Biochemist: How does a nanobody hold on to a sheet where exposed aromatic rings lie among charged side chains? It has to cover the rings without stranding the charges. Our target is a DUF2155 domain-containing protein from Rhodobacterales.

The target sequence is: MIRAAAVFSLSALIGTAVSAQDYVSADGAMMRGLDKVNGETQDLDIATGGSAIFGDLRVRLGGCRYPADNPSGEAFAFVTIEKVPSQEQVFEGWMMASAPALNALDHPRYDVWALRCKTPAAE

The starting nanobody is: QWQLVESGGGLVQAGGSLRLSCTASGFDLSNYDVGWYRQTAGNEREWVAFILVIGIKLYADSVKGRFTISRDNAKNTVYLQMNSLKPEDTAVYYCAAFTKGGIIHSWGQGTPVTVSS

Backbone model:
């Protein structure tokens, strides 16, 4: 009595969890400013180590970090903001691109927040 | 009075390890983003590691893979574990806690680290 056993190999699909723990540097960030008095917005293209002017503020980018294994994932920008010309610092910290209110600039006229880290463009 | 106190610095040979501590008094450190900075003479303070309220840990490129930041809420303390130390890591180390309206820090104190070659 010979039983033919069809052996179905059930290949376990080992799902690779995307780790949000490994963050890598970007060469810059896209930021946005809002003038709450006139409703106008401006995108600020800032290289890491550089700055841009928005209203009477200088917005400095000290770094931008995004997940290594998901470049469109959550982005963090280290931002220093000062008044011009006095150079009085009014903000320093990490801004989270998907949750700008979490660590927002507290200013009566201007809002400034991170949109995303820049990735190098190949042409 | 709200204070942060750094400790754990010292003299160590290259390749060695140190653990720095940043302990808060007067407030709950777990409610804030906390950063470690370092400064050499004649230079601006530079950030080296952050632990955010949401638990994300971020590192400067110069220390990534060698330094580890962690938080012990029961001790109201943030640690910086520094491994594979290099002479370039020689600096005074400071911690700071980041509030919506400002920074709690002790610039000018800190804990000195010297890495001998």
């Amino acid at each position: 009595m010979i039983r033919a056993a069809a052996v179905f190999s059930l290949s376990a699909l080992i799902g690779t969890a995307v780790s949000a723990q490994d963050y890598v540097s970007a060469d810059g960030a896209m930021m946005r400013g809002l003038d709450k008095v006139n409703g106008e917005t401006q995108d600020l293209d800032i290289a890491t180590g550089g700055s841009a002017i928005f209203g009477d503020l200088r917005v400095r980018l000290g770094g931008c970090r995004y997940p290594a294994d998901n470049p469109s994932g959550e982005a963090f920008a280290f931002v220093t903001i000062e008044k011009v010309p006095s150079q009085e610092q009014v903000f320093e910290g990490w801004m989270m691109a998907s949750a700008p209110a979490l660590n927002a600039l507290d200013h009566p006229r201007y809002d400034v927040w991170a949109l995303r880290c820049k990735t190098p463009a190949a042409e | 009075q709200w204070q942060l106190v750094e400790s754990g610095g010292g003299l160590v040979q290259a390749g060695g390890s140190l653990r720095l501590s940043c302990t808060a008094s007067g407030f709950d450190l777990s409610n804030y983003d906390v950063g470690w900075y370092r400064q050499t003479a004649g230079n601006e303070r530079e950030w080296v590691a952050f632990i955010l309220v949401i638990g994300i840990k971020l590192y400067a490129d110069s220390v990534k893979g060698r330094f580890t930041i962690s938080r012990d809420n029961a001790k109201n303390t943030v640690y910086l574990q520094m491994n594979s130390l290099k002479p370039e890591d020689t600096a005074v180390y400071y911690c700071a806690a980041f509030t919506k309206g400002g920074i709690i820090h002790s610039w000018g104190q800190g804990t000195p680290v010297t890495v001998s070659s």

Structural biologist: All the structures and outcomes here are computed predictions, so real binding may differ. Numbering runs sequentially along each chain, with no antibody scheme, and every mutation is in the binder.

Biochemist: Take isoleucine 56 to valine, in CDR2. The isoleucine rests against target Tyr23 and Phe76. Is that an upgrade?

Structural biologist: Yes, a predicted upgrade, and it becomes the current lead. Valine keeps both contacts with one carbon fewer. It may fit more comfortably, though the contacts alone don't explain the gain.

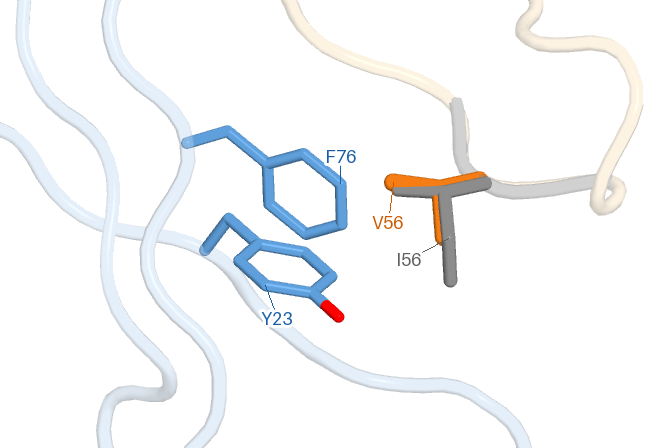
Isoleucine 56 to valine beside target Tyr23 and Phe76, with the old side chain gray, the new one orange and target residues blue. In every panel, a dashed line is a polar contact in that particular model; the text goes by what most predictions agree on, which may be fewer bonds.

Biochemist: Now valine 56 to leucine, lysine 57 to serine and leucine 58 to tryptophan. On the target, the valine meets Tyr23 and Phe76, the lysine grazes Tyr23, and leucine 58 lies among Tyr23, Arg65, Phe76 and Trp94. Would you expect these to destabilise the complex?

Structural biologist: Yes, it is likely destabilised severely. No reliable binding arrangement emerges. Tryptophan may overcrowd that enclosed spot, but the mutations can't be judged separately.

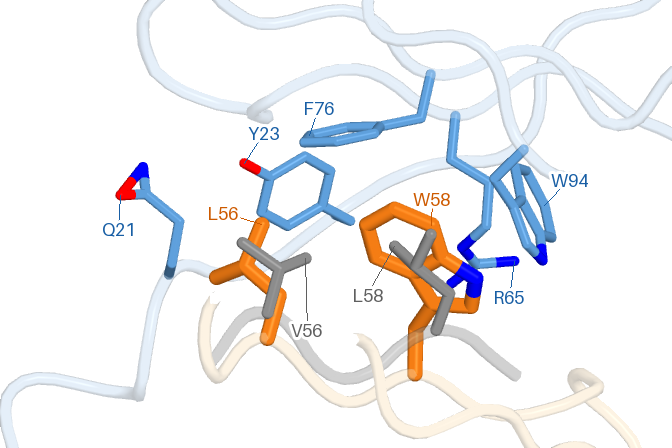
Leucine 58 to tryptophan and valine 56 to leucine, near target Tyr23, Arg65, Phe76 and Trp94.

Biochemist: Give me a call on phenylalanine 50 to serine, isoleucine 54 to asparagine and isoleucine 103 to phenylalanine. The originals touch target Phe78 and Trp94, Phe76 and Met96, and Glu92, respectively. Keep, cut, or indifferent?

Structural biologist: Cut; predicted binding worsens greatly, and the binder's placement becomes uncertain. Smaller polar residues at 50 and 54 probably cover the aromatic patch poorly, though the added ring could contribute.

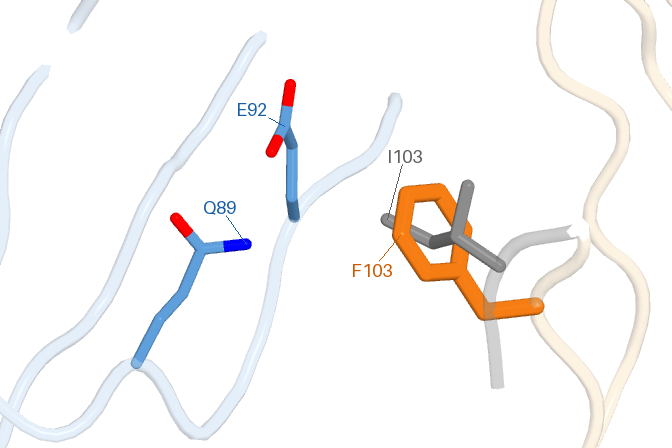
Isoleucine 103 to phenylalanine, overlaid on the earlier pose, near target Gln89 and Glu92.

Biochemist: Could leucine 58 to valine alone, amid target Tyr23, Arg65, Phe76 and Trp94, cost the binder some grip?

Structural biologist: Yes, the modelled grip loosens sharply, leaving no dependable pose. Valine is still hydrophobic, but it is shorter and branches nearer the backbone, so it probably can't fill the same space.

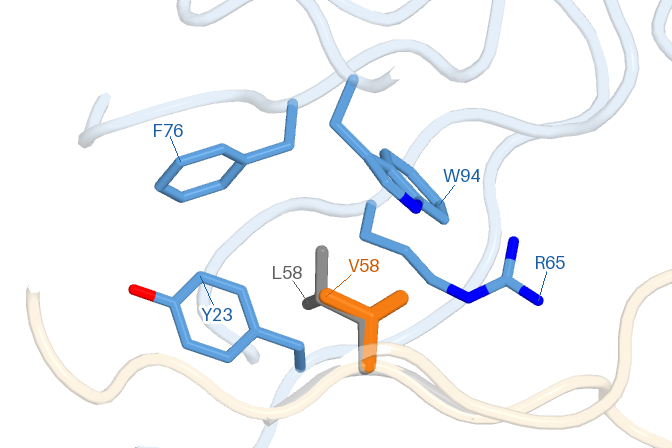
Leucine 58 to valine, overlaid on the earlier pose, among target Tyr23, Arg65, Phe76 and Trp94.

Biochemist: Consider leucine 52 to tryptophan, valine 56 to tyrosine and phenylalanine 98 to lysine. The old residues contact target Phe76 and Trp94, Tyr23 and Phe76, and Glu92 and Gly93, respectively. How is the thermodynamic favourability of binding affected?

Structural biologist: It is predicted to drop steeply, with no convincing complex. Two larger rings may crowd target Phe76, and lysine gives up a flat packing surface, but no single cause is isolated.

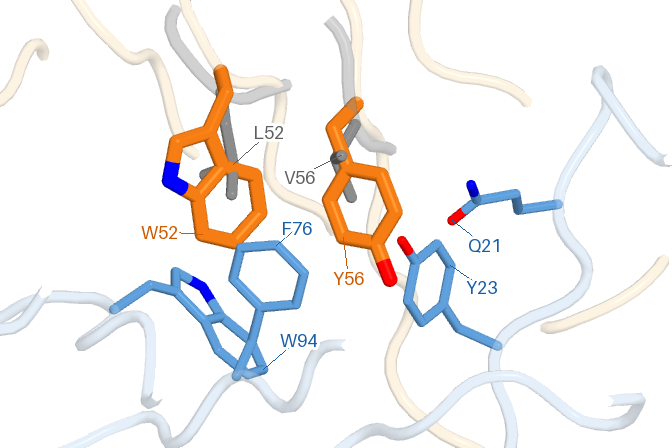
Leucine 52 to tryptophan and valine 56 to tyrosine, overlaid on the earlier pose, near target Tyr23, Phe76 and Trp94.

Biochemist: Is lysine 100 to leucine an upgrade? That CDR3 lysine has no steady target contact.

Structural biologist: No, more of a sidegrade in the prediction, so it isn't kept. Leucine brushes target Leu102 and Asn103. The backbones of binder Gly101 and Gly102 hydrogen-bond to target Asn103, and Gly102 also bonds to the backbone of target Glu92. Binder Ile103 loses its packing on that glutamate, perhaps offsetting the gains.

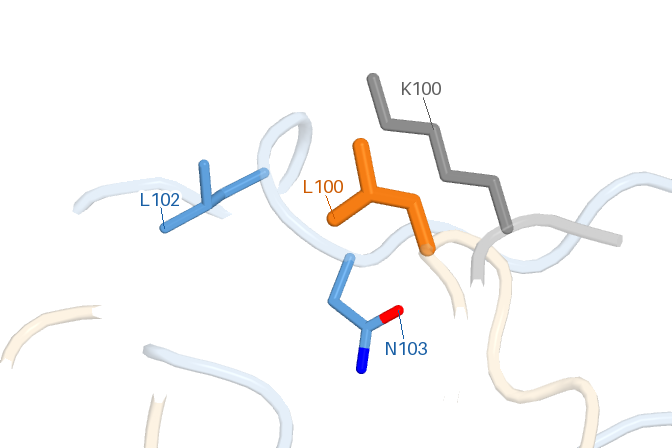
Lysine 100 to leucine beside target Leu102 and Asn103.

Biochemist: Would you expect phenylalanine 50 to methionine to destabilise the complex? The ring sits against target Phe78 and Trp94.

Structural biologist: Yes, it is likely destabilised badly, and the binder can't be placed reliably. Hydrophobicity alone seems insufficient here; those target rings probably favour a rigid, flat partner.

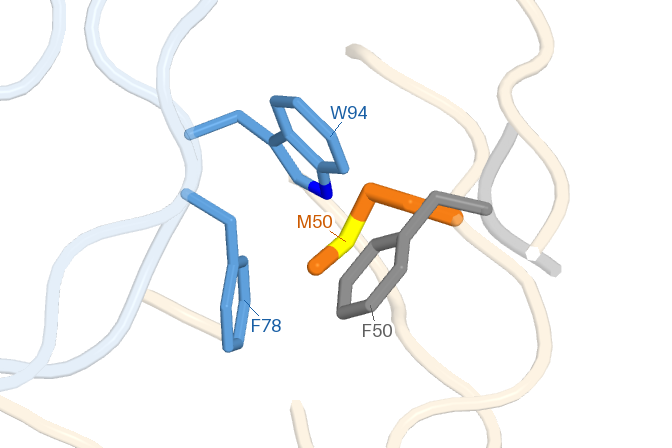
Phenylalanine 50 to methionine beside target Phe78 and Trp94.

Biochemist: Your call on valine 56 to methionine, leucine 58 to tryptophan and tyrosine 59 to arginine? The first two share target Tyr23 and Phe76, the leucine also reaches Arg65 and Trp94, and the tyrosine's backbone hydrogen-bonds to Arg65.

Structural biologist: Cut; computed binding is far worse, with no trustworthy pose. A backbone bond could survive a side-chain swap, so I suspect the bulk at 58 again, without proof.

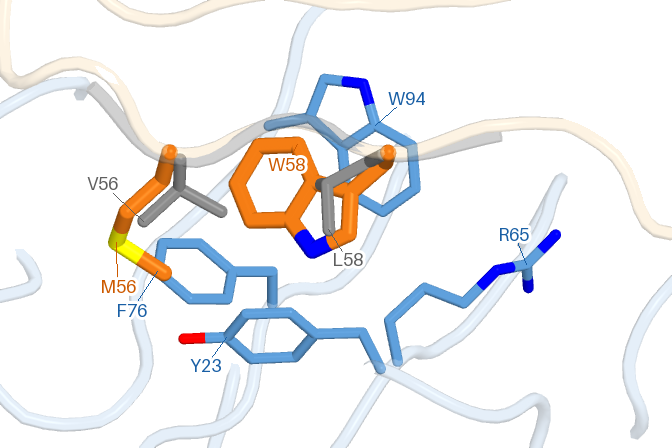
Leucine 58 to tryptophan and valine 56 to methionine, overlaid on the earlier pose, near target Tyr23, Arg65, Phe76 and Trp94.

Biochemist: Could aspartate 28 to threonine, aspartate 33 to asparagine and isoleucine 104 to threonine cost some grip? Only aspartate 33 has even a light contact, with target Asn103.

Structural biologist: No, the expected grip stays about as before, and the current lead stands. Binder Asn33 loses that contact, while Thr104 skims target Gln89. The backbones of binder Lys100 and Gly102 gain hydrogen bonds to target Asn103 and Glu92, respectively, and binder Ile103 leaves that glutamate. These peripheral exchanges seem to balance.

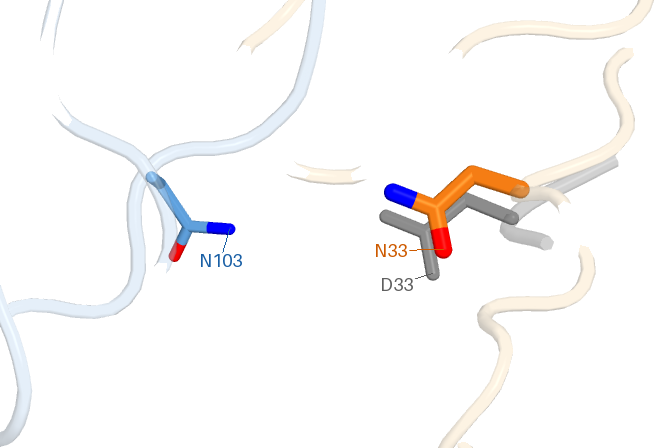
Aspartate 33 to asparagine beside target Asn103.

Biochemist: What about aspartate 33 to glutamate, phenylalanine 50 to tyrosine and leucine 58 to asparagine? The aspartate grazes target Asn103, and the other two flank target Trp94 in the aromatic patch. What happens to the favourability of binding?

Structural biologist: It goes far down in the prediction, and no clear docking remains. Burying an amide and a hydroxyl without partners could be costly, though their effects aren't separated.

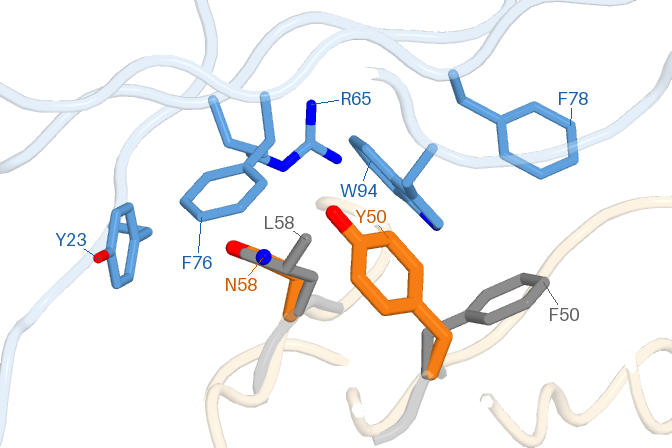
Phenylalanine 50 to tyrosine and leucine 58 to asparagine, overlaid on the earlier pose, near target Tyr23, Arg65, Phe76, Phe78 and Trp94.

Biochemist: Take lysine 100 to leucine, glycine 101 to arginine and isoleucine 104 to threonine. None of the originals touches the target steadily. An upgrade?

Structural biologist: Yes, a predicted upgrade, and all three join Val56 in the current lead. Binder Leu100 lies against target Leu102 and makes a backbone hydrogen bond to Asn103. Binder Arg101 meets target Ala104, and binder Thr104 brushes target Gln89. Target Glu92 gains packing from binder Tyr37 and a backbone bond from Gly102, while binder Trp47 bonds to the backbone of target Gly62. Binder Ile54 and Ile103 lose target Met96 and Glu92, respectively.

CDR3 probably seats better along the target's edge. Since the leucine alone is neutral, the gain may come from the arginine or from the combination.

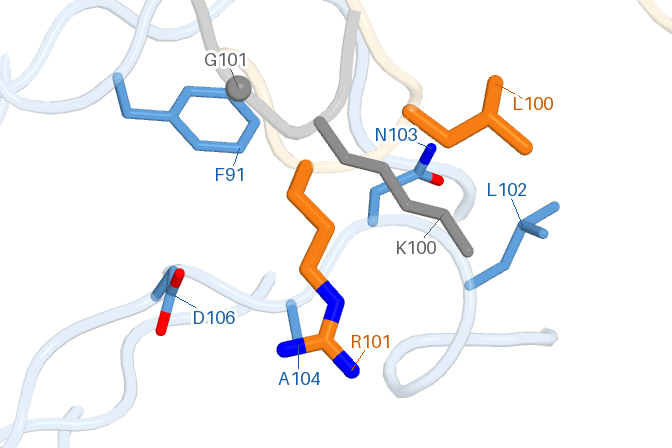
Glycine 101 to arginine and lysine 100 to leucine, with the old binder overlaid on the new pose, near target Leu102, Asn103 and Ala104.

Biochemist: Would valine 56 to tyrosine alone, against target Tyr23 and Phe76, destabilise the complex?

Structural biologist: Yes, it is likely destabilised. Tyrosine keeps both partners, but binder Ile54 trades target Phe76 for Met96 and Leu102. The larger ring may be displacing its neighbour.

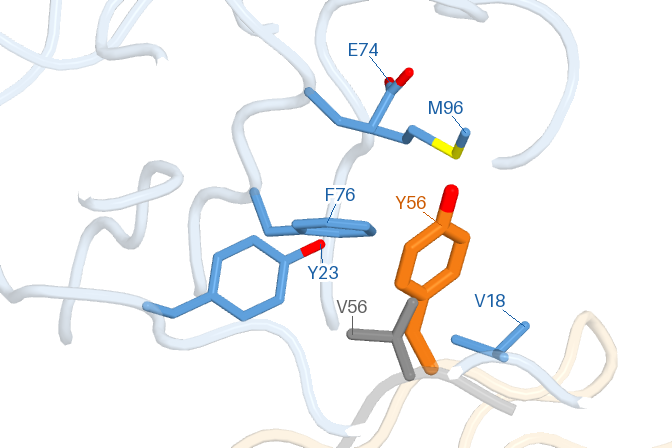
Valine 56 to tyrosine near target Tyr23, Phe76 and Met96.

Biochemist: Then phenylalanine 98 to arginine, where the ring leans on target Glu92: keep, cut, or indifferent?

Structural biologist: Cut; predicted binding worsens. Arginine keeps the contact and adds a salt bridge, but binder Tyr37 stops packing against the same glutamate. The ion pair may not repay the cost of shedding water and losing the ring.

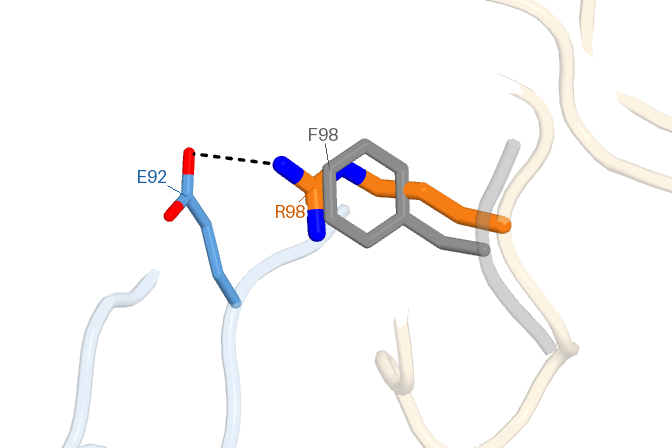
Phenylalanine 98 to arginine beside target Glu92.

Biochemist: Could isoleucine 54 to methionine loosen the grip? The isoleucine touches target Phe76.

Structural biologist: No, the modelled grip is about the same, so isoleucine stays. Methionine reaches target Met96 as well as Phe76, but ordering a more flexible chain may cancel the benefit.

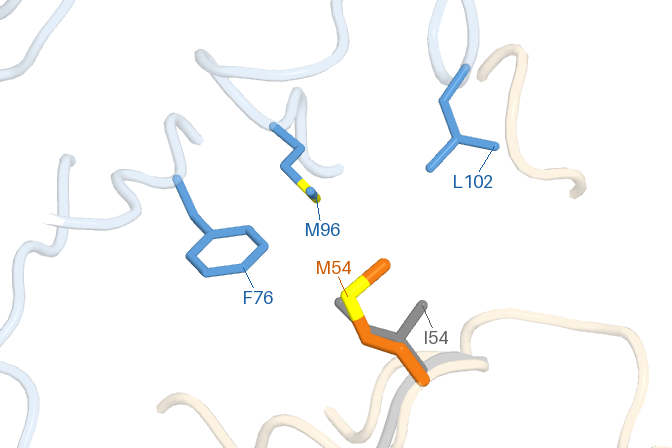
Isoleucine 54 to methionine near target Phe76, Met96 and Leu102.

Biochemist: How does leucine 58 to tyrosine, among target Tyr23, Arg65, Phe76 and Trp94, affect the favourability of binding?

Structural biologist: It is expected to fall sharply, and no credible pose survives. With the smaller valine also faring badly, this spot seems to select for leucine's size and shape.

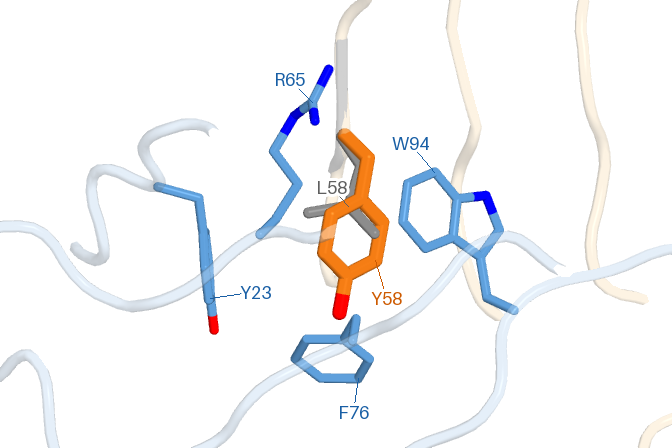
Leucine 58 to tyrosine, overlaid on the earlier pose, among target Tyr23, Arg65, Phe76 and Trp94.

Biochemist: Is leucine 52 to methionine an upgrade? The leucine spans target Phe76 and Trp94.

Structural biologist: No, a large predicted downgrade. Methionine keeps target Phe76 but loses Trp94. Binder Trp47 loses target Gly62 and Phe78, and binder Tyr37 its packing on target Glu92. New contacts, from binder Asp33 to target Asn103 and binder Ile54 to target Met96 and Leu102, don't compensate. Leucine's branched tip probably helps seat the whole face.

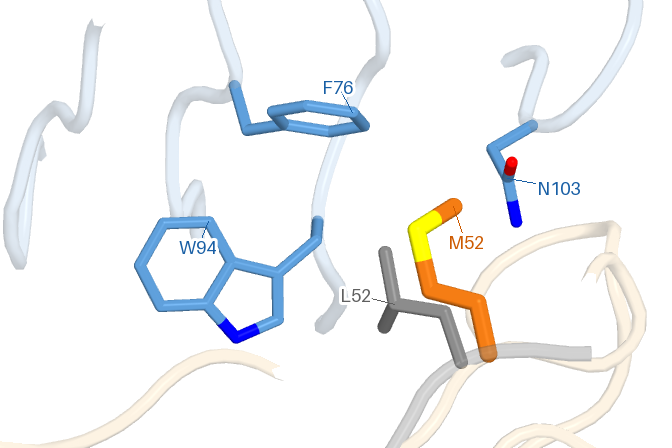
Leucine 52 to methionine near target Phe76, Trp94 and Asn103.

Biochemist: Which mutant comes out best overall?

Structural biologist: The one carrying Val56, Leu100, Arg101 and Thr104, which is predicted to bind far better than the start, with a confidently modelled interface.

Its sequence is: QWQLVESGGGLVQAGGSLRLSCTASGFDLSNYDVGWYRQTAGNEREWVAFILVIGVKLYADSVKGRFTISRDNAKNTVYLQMNSLKPEDTAVYYCAAFTLRGITHSWGQGTPVTVSS

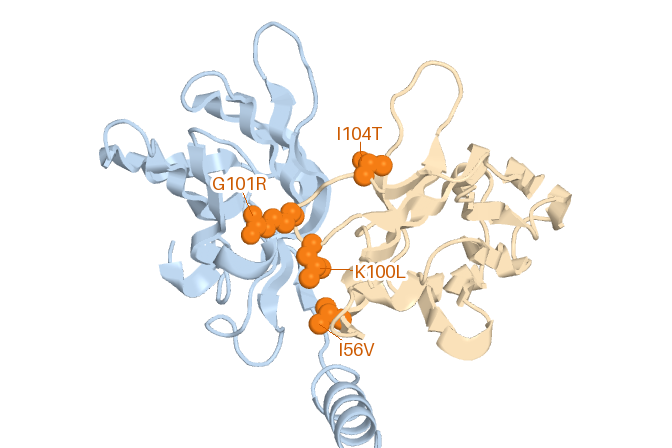
The whole final complex, with the target pale blue, the binder pale orange and side chains that differ from the start as orange spheres.

Biochemist: So what does this target want from a binder?

Structural biologist: The predictions favour a closely fitted hydrophobic cover over target Tyr23, Phe76, Phe78 and Trp94. In the binder, that means phenylalanine at 50, leucines at 52 and 58, and a compact valine at 56, alongside Trp47. Position 54 accepts isoleucine or methionine.

Around that core, binder Tyr37 hydrogen-bonds to target Glu92, and binder Asp61 and Lys64 pair with target Arg65 and Asp22, though no mutant tests those positions. In CDR3, the predictions favour keeping Phe98 and combining Leu100, Arg101 and Thr104. They argue against methionine at 50 or 52, resizing 58, a bulky ring at 56, and trading the ring at 98 for a salt bridge. Here, fit seems to matter more than extra contacts.